The target is profilin, an actin-binding protein, from an unclassified Yarrowia yeast. Its site combines a partly hydrophobic helix face, a neighbouring strand and nearby loops. The binder is a nanobody.

Target sequence: MSEIAKALDAMLQDSGELSGAIAMRPDYLCIGARGCAVPKDASHFAEAEKLFDADGCVSIDFKDYLVTLQKGQGVIIGVYRPK

Starting nanobody: QVQLVESGGGLVQAGDSLRLSCAASGRTSSTKTMAWFRQAPGKEREFVAAIELKVGTTYYADSVRGRFTISKDNAKNTVNLRMNSLKSEDTAIYYCAAKNAVILEPSTISDGGAYWGQGTQVTVSS

Structure prediction before any mutation:
Amino acid sequence: MSEIAKALDAMLQDSGELSGAIAMRPDYLCIGARGCAVPKDASHFAEAEKLFDADGCVSIDFKDYLVTLQKGQGVIIGVYRPK
Amino acid sequence: QVQLVESGGGLVQAGDSLRLSCAASGRTSSTKTMAWFRQAPGKEREFVAAIELKVGTTYYADSVRGRFTISKDNAKNTVNLRMNSLKSEDTAIYYCAAKNAVILEPSTISDGGAYWGQGTQVTVSS
């Protein structure tokens, strides 16, 4: 939790382009959310599981944002950019 | 970097069928979603149908469900709209749209970031 929270905070601080960030387990349980991201968003992203590309990435048109999900080791990270 | 060209519009009678086609060209490898919208005189542009191109999930507005069918052609970034049992209420300019992102619900397609065609007129006389 502390490592995830630090990573999300750093991503938002390092980029003025991101409006939010979310971290999820591979089963799409939210383990952290920052900025415009809310934990409830994770349940919607589960529907994109079959749509990841070969690099473990998918871009989703979601609410007012373009959300890019990236699979990592044991975690899925989503970043929110304004449309 | 994606160009969309609609075709197949025309004048038909109520009860007729019509098939619209949307051909995408340019940098189409990133296109994930294609859709049809329509705009009748005096009305806002409204969603008609969409298809997610990787797995083929389709979406329809309630007003056309059961009468219209969206499908992708053998060419990956070309979609068709088969319109059966046409009504005068279907009279509109039909626009093709494409997005480089997947959708989870069709209401987000027109919020920005879509490529749009020039439209094709469909007129249904009674």

Numbering is sequential along each chain, not by an antibody scheme, and all mutations are in the binder. Structures and binding outcomes alike are computed predictions, not measurements.

Initially, the binder's CDR2 rests on target L51, while CDR3 follows the target's V58–F62 strand and reaches its helix and K83.

## Variant 1

Suppose A101G and I109T are introduced. What happens to binding?

Result: Probably little changes, and the starting design remains the current lead. Without its methyl group, position 101 only grazes target S59, I60 and D61, while T109 gains a hydrogen bond to D61. Gains and losses across the interface may cancel.

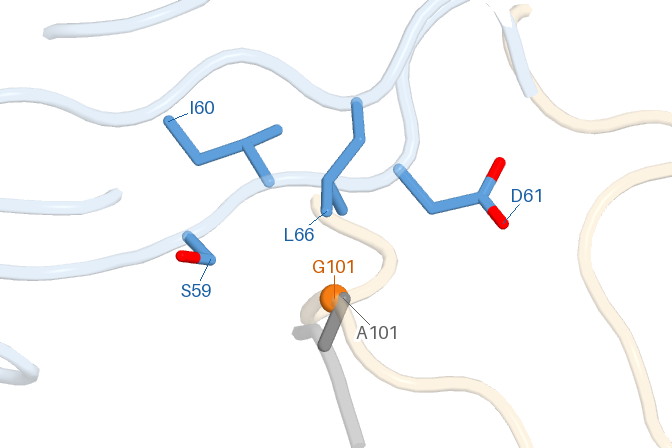
A101G beside target S59, I60, D61 and L66, with the old side chain gray, the new orange and target residues blue. Throughout, dashed lines are the polar contacts of just the one model drawn; the text goes by what most predictions agree on, which may be fewer bonds.

## Variant 2

Will the target be bound less tightly after D111N and G112F?

Result: Yes, weaker binding is predicted. In the lead, D111 forms a salt bridge with target K83, which G112 only brushes. The variant cannot be placed reliably, leaving the effects of lost charge and added bulk unresolved.

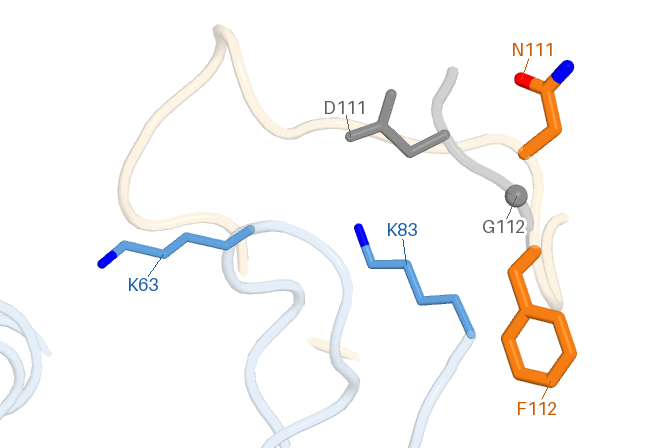
D111N and G112F with target K63 and K83.

## Variant 3

Would L104N tighten or loosen the grip on the target?

Result: Loosen it greatly, by prediction. This CDR3 leucine nestles against target H44, F45, I60 and F62. Asparagine yields no dependable binding arrangement, plausibly because its polar amide suits this largely hydrophobic patch poorly.

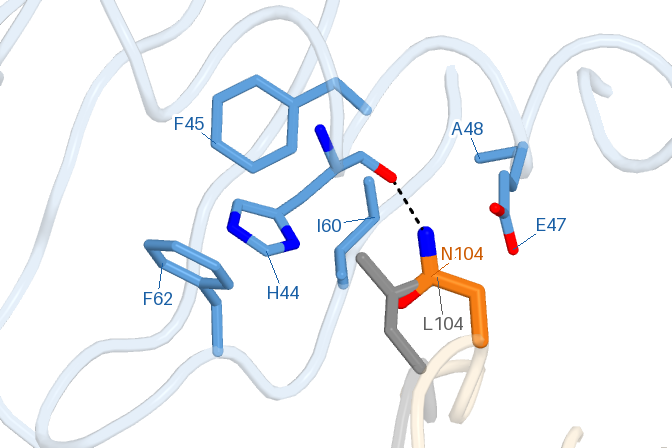
L104N with target H44, F45, I60 and F62.

## Variant 4

Suppose the binder receives K99D and I103M. How does binding respond?

Result: It probably weakens. In the lead, K99 makes a salt bridge with target D61, which I103 scarcely reaches. The variant's placement is uncertain. Aspartate could repel D61, though methionine may also contribute.

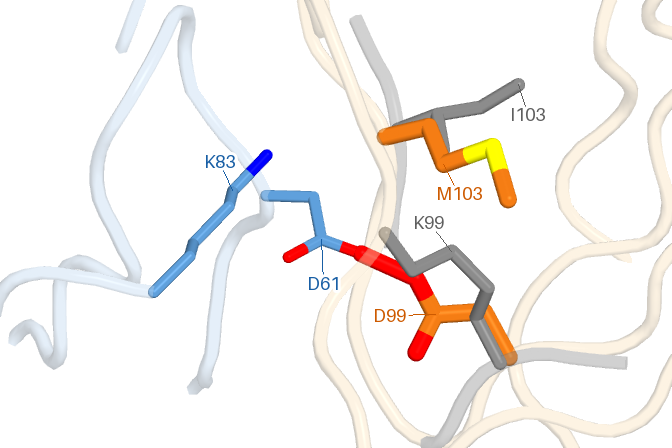
K99D and I103M with target D61 and K83.

## Variant 5

Will the target be held less tightly after E52L and G112S?

Result: No, more tightly in the prediction, and this becomes the current lead. Leucine in CDR2 keeps glutamate's contact with target L51, plausibly offering a better hydrophobic match. S112, like glycine, only skims target K83. Binder V55 gains contact with target K50, and binder E105 hydrogen-bonds to target H44. Neither mutation can be credited alone.

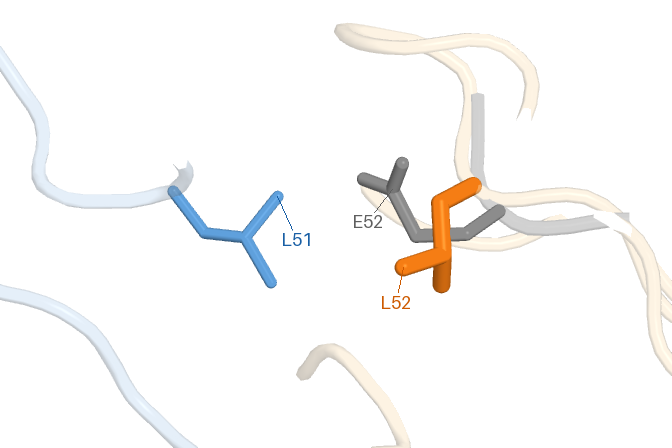
E52L with target L51.

## Variant 6

Would T57I with N100Q tighten or loosen the grip?

Result: A much looser grip is expected. T57 in CDR2 and N100 in CDR3 make only glancing contact with target K50 and S59, respectively. The variant has no reliable placement, and these marginal contacts do not explain the loss.

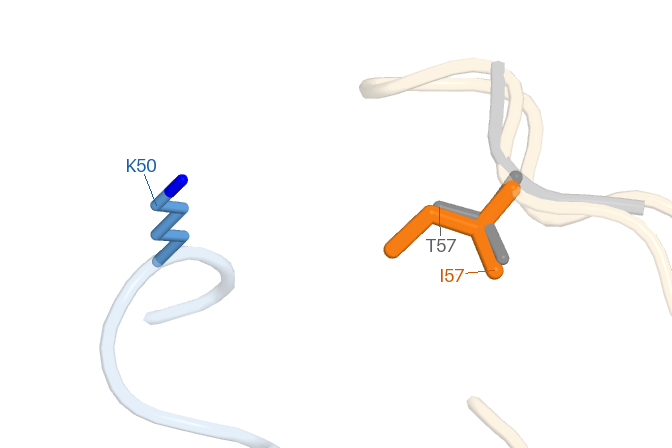
T57I with target K50.

## Variant 7

Suppose L104G and I109L are introduced. What happens to binding?

Result: It probably weakens sharply, with no convincing modelled complex. The lead's L104 lies against target F45, E47, A48 and I60, whereas I109 has no consistent partner. Removing the side chain at 104 is the likelier cause, since glycine cannot fill that space.

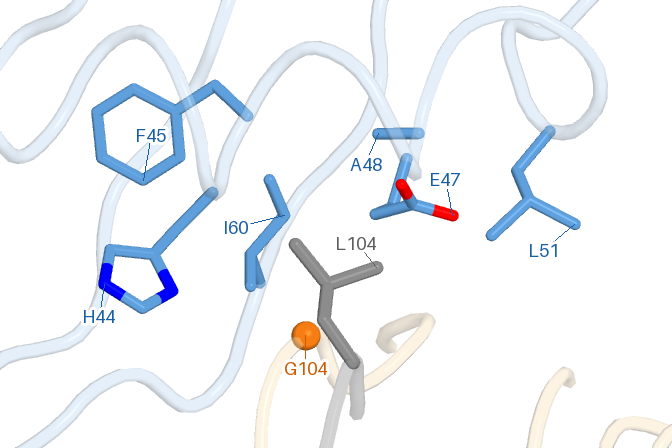
L104G, overlaid on the lead, with target F45, E47, A48 and I60.

## Variant 8

Will the target be bound less tightly after I103L?

Result: Yes, far less tightly, by prediction. Both isomers rest against target D61, but binder V55 loses its packing with target K50, binder K99 its packing with D61, and binder E105 its hydrogen bond to target H44. Isoleucine's branching near the backbone may help shape CDR3.

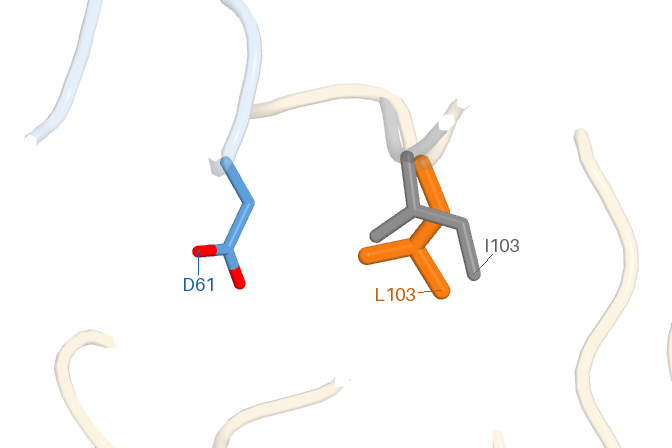
I103L with target D61.

## Variant 9

Would D111E tighten or loosen the grip?

Result: Likely tighten it, making this the current lead. Aspartate has no persistent target contact by this stage, and neither does the longer glutamate. Binder T108 regains a backbone hydrogen bond to target K83, while some packing is lost elsewhere. The contacts do not clearly explain the gain.

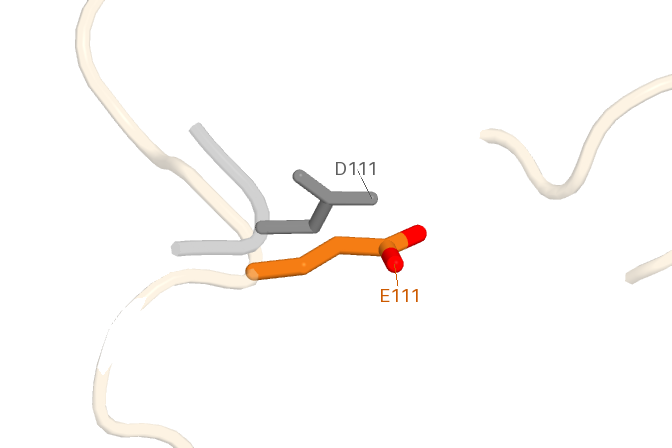
D111E, with no target residue near enough to draw.

## Variant 10

Suppose the binder receives L104Y. How does binding respond?

Result: It probably becomes much weaker. Leucine fits against target E47, A48 and I60, while tyrosine leaves the binder without a trustworthy placement. Its rigid ring and hydroxyl may be too bulky or polar for this patch.

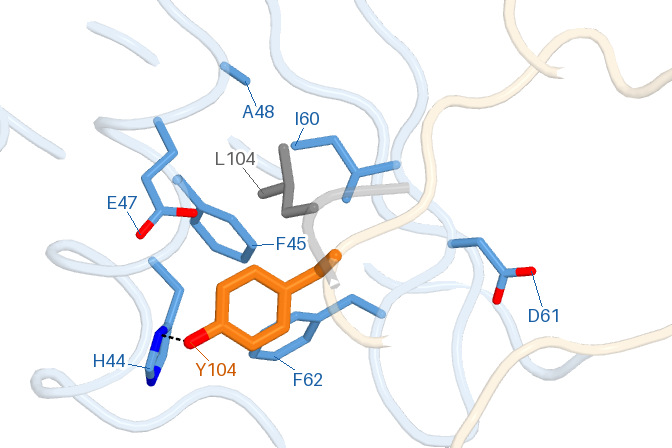
L104Y with target H44, F45, E47, A48 and I60.

## Variant 11

Will the target be held less tightly after T108D and S110G?

Result: No, tighter binding is predicted, and both enter the current lead. T108 hydrogen-bonds to the backbone of target D61. D108 instead bonds to the backbone of target K63 and lies against F62, keeping the backbone bond to K83. A carboxylate is a good acceptor for backbone NH groups, though G110, which just grazes target D61, may also help by letting CDR3 bend.

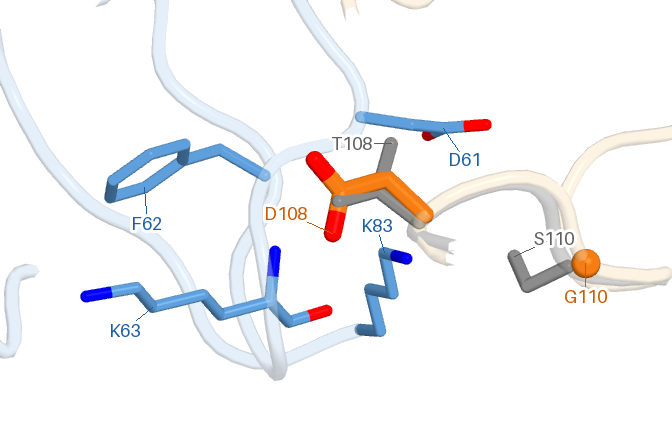
T108D and S110G with target D61, F62, K63 and K83.

## Variant 12

Would I103E with D108E tighten or loosen the grip?

Result: Probably loosen it severely, and no reliable arrangement emerges. I103E puts an acid where isoleucine meets acidic target D61, and D108E lengthens the side chain that reaches target K63. Repulsion, poor fit or both could be responsible.

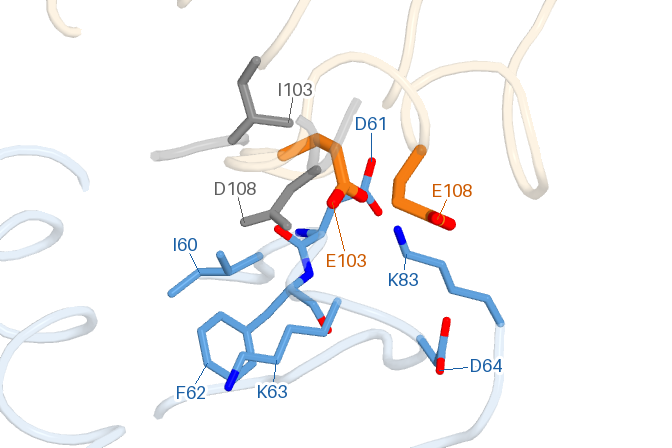
I103E and D108E, overlaid on the lead, with target D61, F62, K63 and K83.

## Variant 13

Suppose D108S is introduced alone. What happens to binding?

Result: It likely weakens. Serine only brushes target D61, F62, K63 and K83, giving up aspartate's packing and hydrogen bonds. This suggests that aspartate's reach and charge matter here.

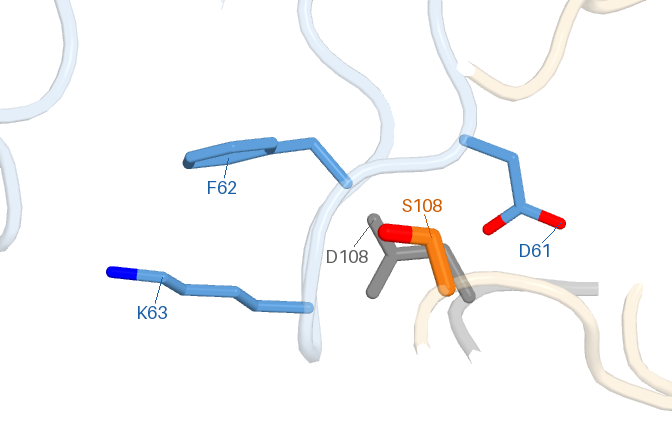
D108S with target D61, F62 and K63.

## Variant 14

Will the target be bound less tightly after K99R and V102T?

Result: Yes, far weaker binding is expected. The lead's V102 sits against target L51, V58 and I60 and pairs its backbone with S59 and D61, while K99 supplies a salt bridge to D61. The variant binds differently in the model: both new residues hydrogen-bond to target Q73, and T102 meets target Q70. A hydroxyl in the hydrophobic patch, or arginine's larger head, may disfavor the original fit.

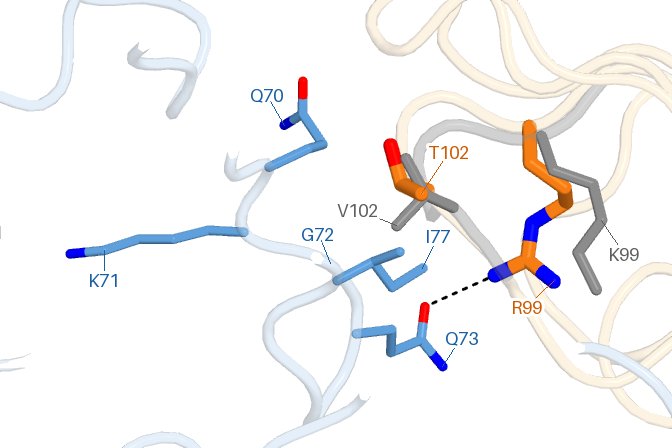
K99R and V102T, with the lead overlaid, near target Q70 and Q73.

## Variant 15

Would K54Y with V102S tighten or loosen the grip?

Result: Loosen it greatly, by prediction, leaving the binder's position unclear. In the lead, K54 of CDR2 touches target L51 and hydrogen-bonds to the backbone of F52. Tyrosine may disrupt this, and serine at 102 lacks valine's hydrophobic branches. Their effects cannot be separated.

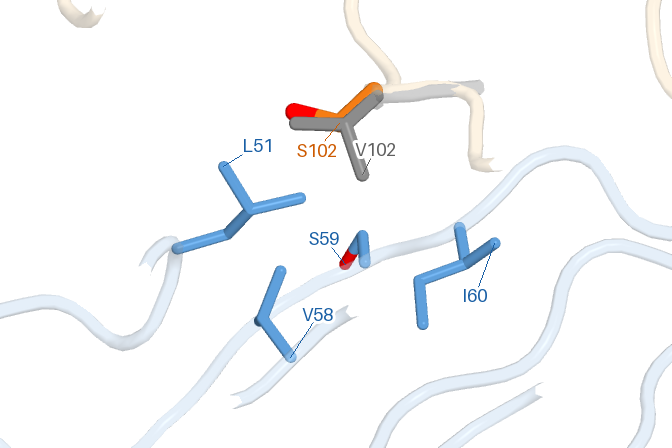
V102S with target L51, V58, S59 and I60.

## Variant 16

Suppose A101S and G110S are introduced. How does binding respond?

Result: It likely improves, and both are kept. S101 retains alanine's contact with target S59 and trades packing against I60 for a hydrogen bond to D61, a natural partner for a hydroxyl. The restored S110 rests against target K83, where glycine only skimmed D61. Either mutation could supply the gain.

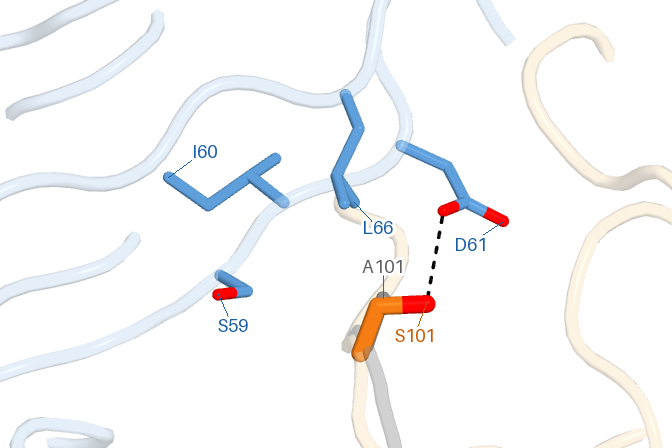
A101S with target S59, I60, D61 and L66.

## What the target wants

Variant 16 is the best overall, with far better predicted binding than the start and a confidently modelled interface. It carries E52L, A101S, T108D, D111E and G112S.

Final sequence: QVQLVESGGGLVQAGDSLRLSCAASGRTSSTKTMAWFRQAPGKEREFVAAILLKVGTTYYADSVRGRFTISKDNAKNTVNLRMNSLKSEDTAIYYCAAKNSVILEPSDISESGAYWGQGTQVTVSS

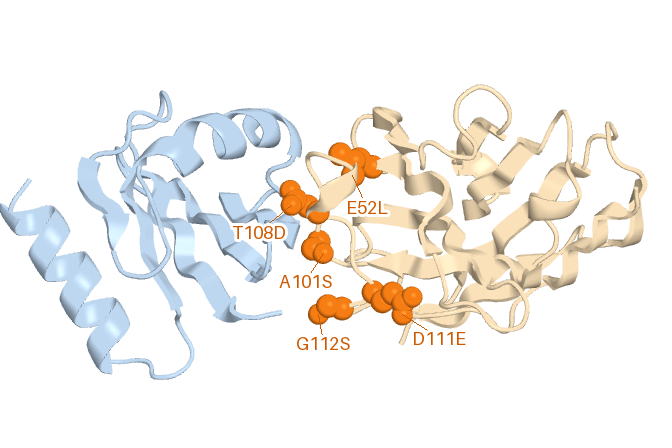
The final complex, with the target pale blue, the binder pale orange and side chains that differ from the start as orange spheres.

The predictions favor a compact aliphatic core in CDR3: valine at 102 pairing with the target strand, isoleucine at 103, and leucine at 104 between the target's helix and I60. Around it, they favor lysine at 99 and a small residue such as serine at 101 facing target D61, with aspartate at 108 reaching the backbone of target K63. The best design also covers target L51 with L52 and V55, bonds K54 to target F52, and sets S110 and S112 against target K83, though none of these is tested alone. Glutamate is preferred to aspartate at 111 despite making no steady contact.

The predictions argue against polar, tiny or bulky replacements at 104, even a leucine swap at 103, and serine at 108. Paired mutations add less certain warnings against polar residues at 102 and acids at 99 or 103, beside target D61.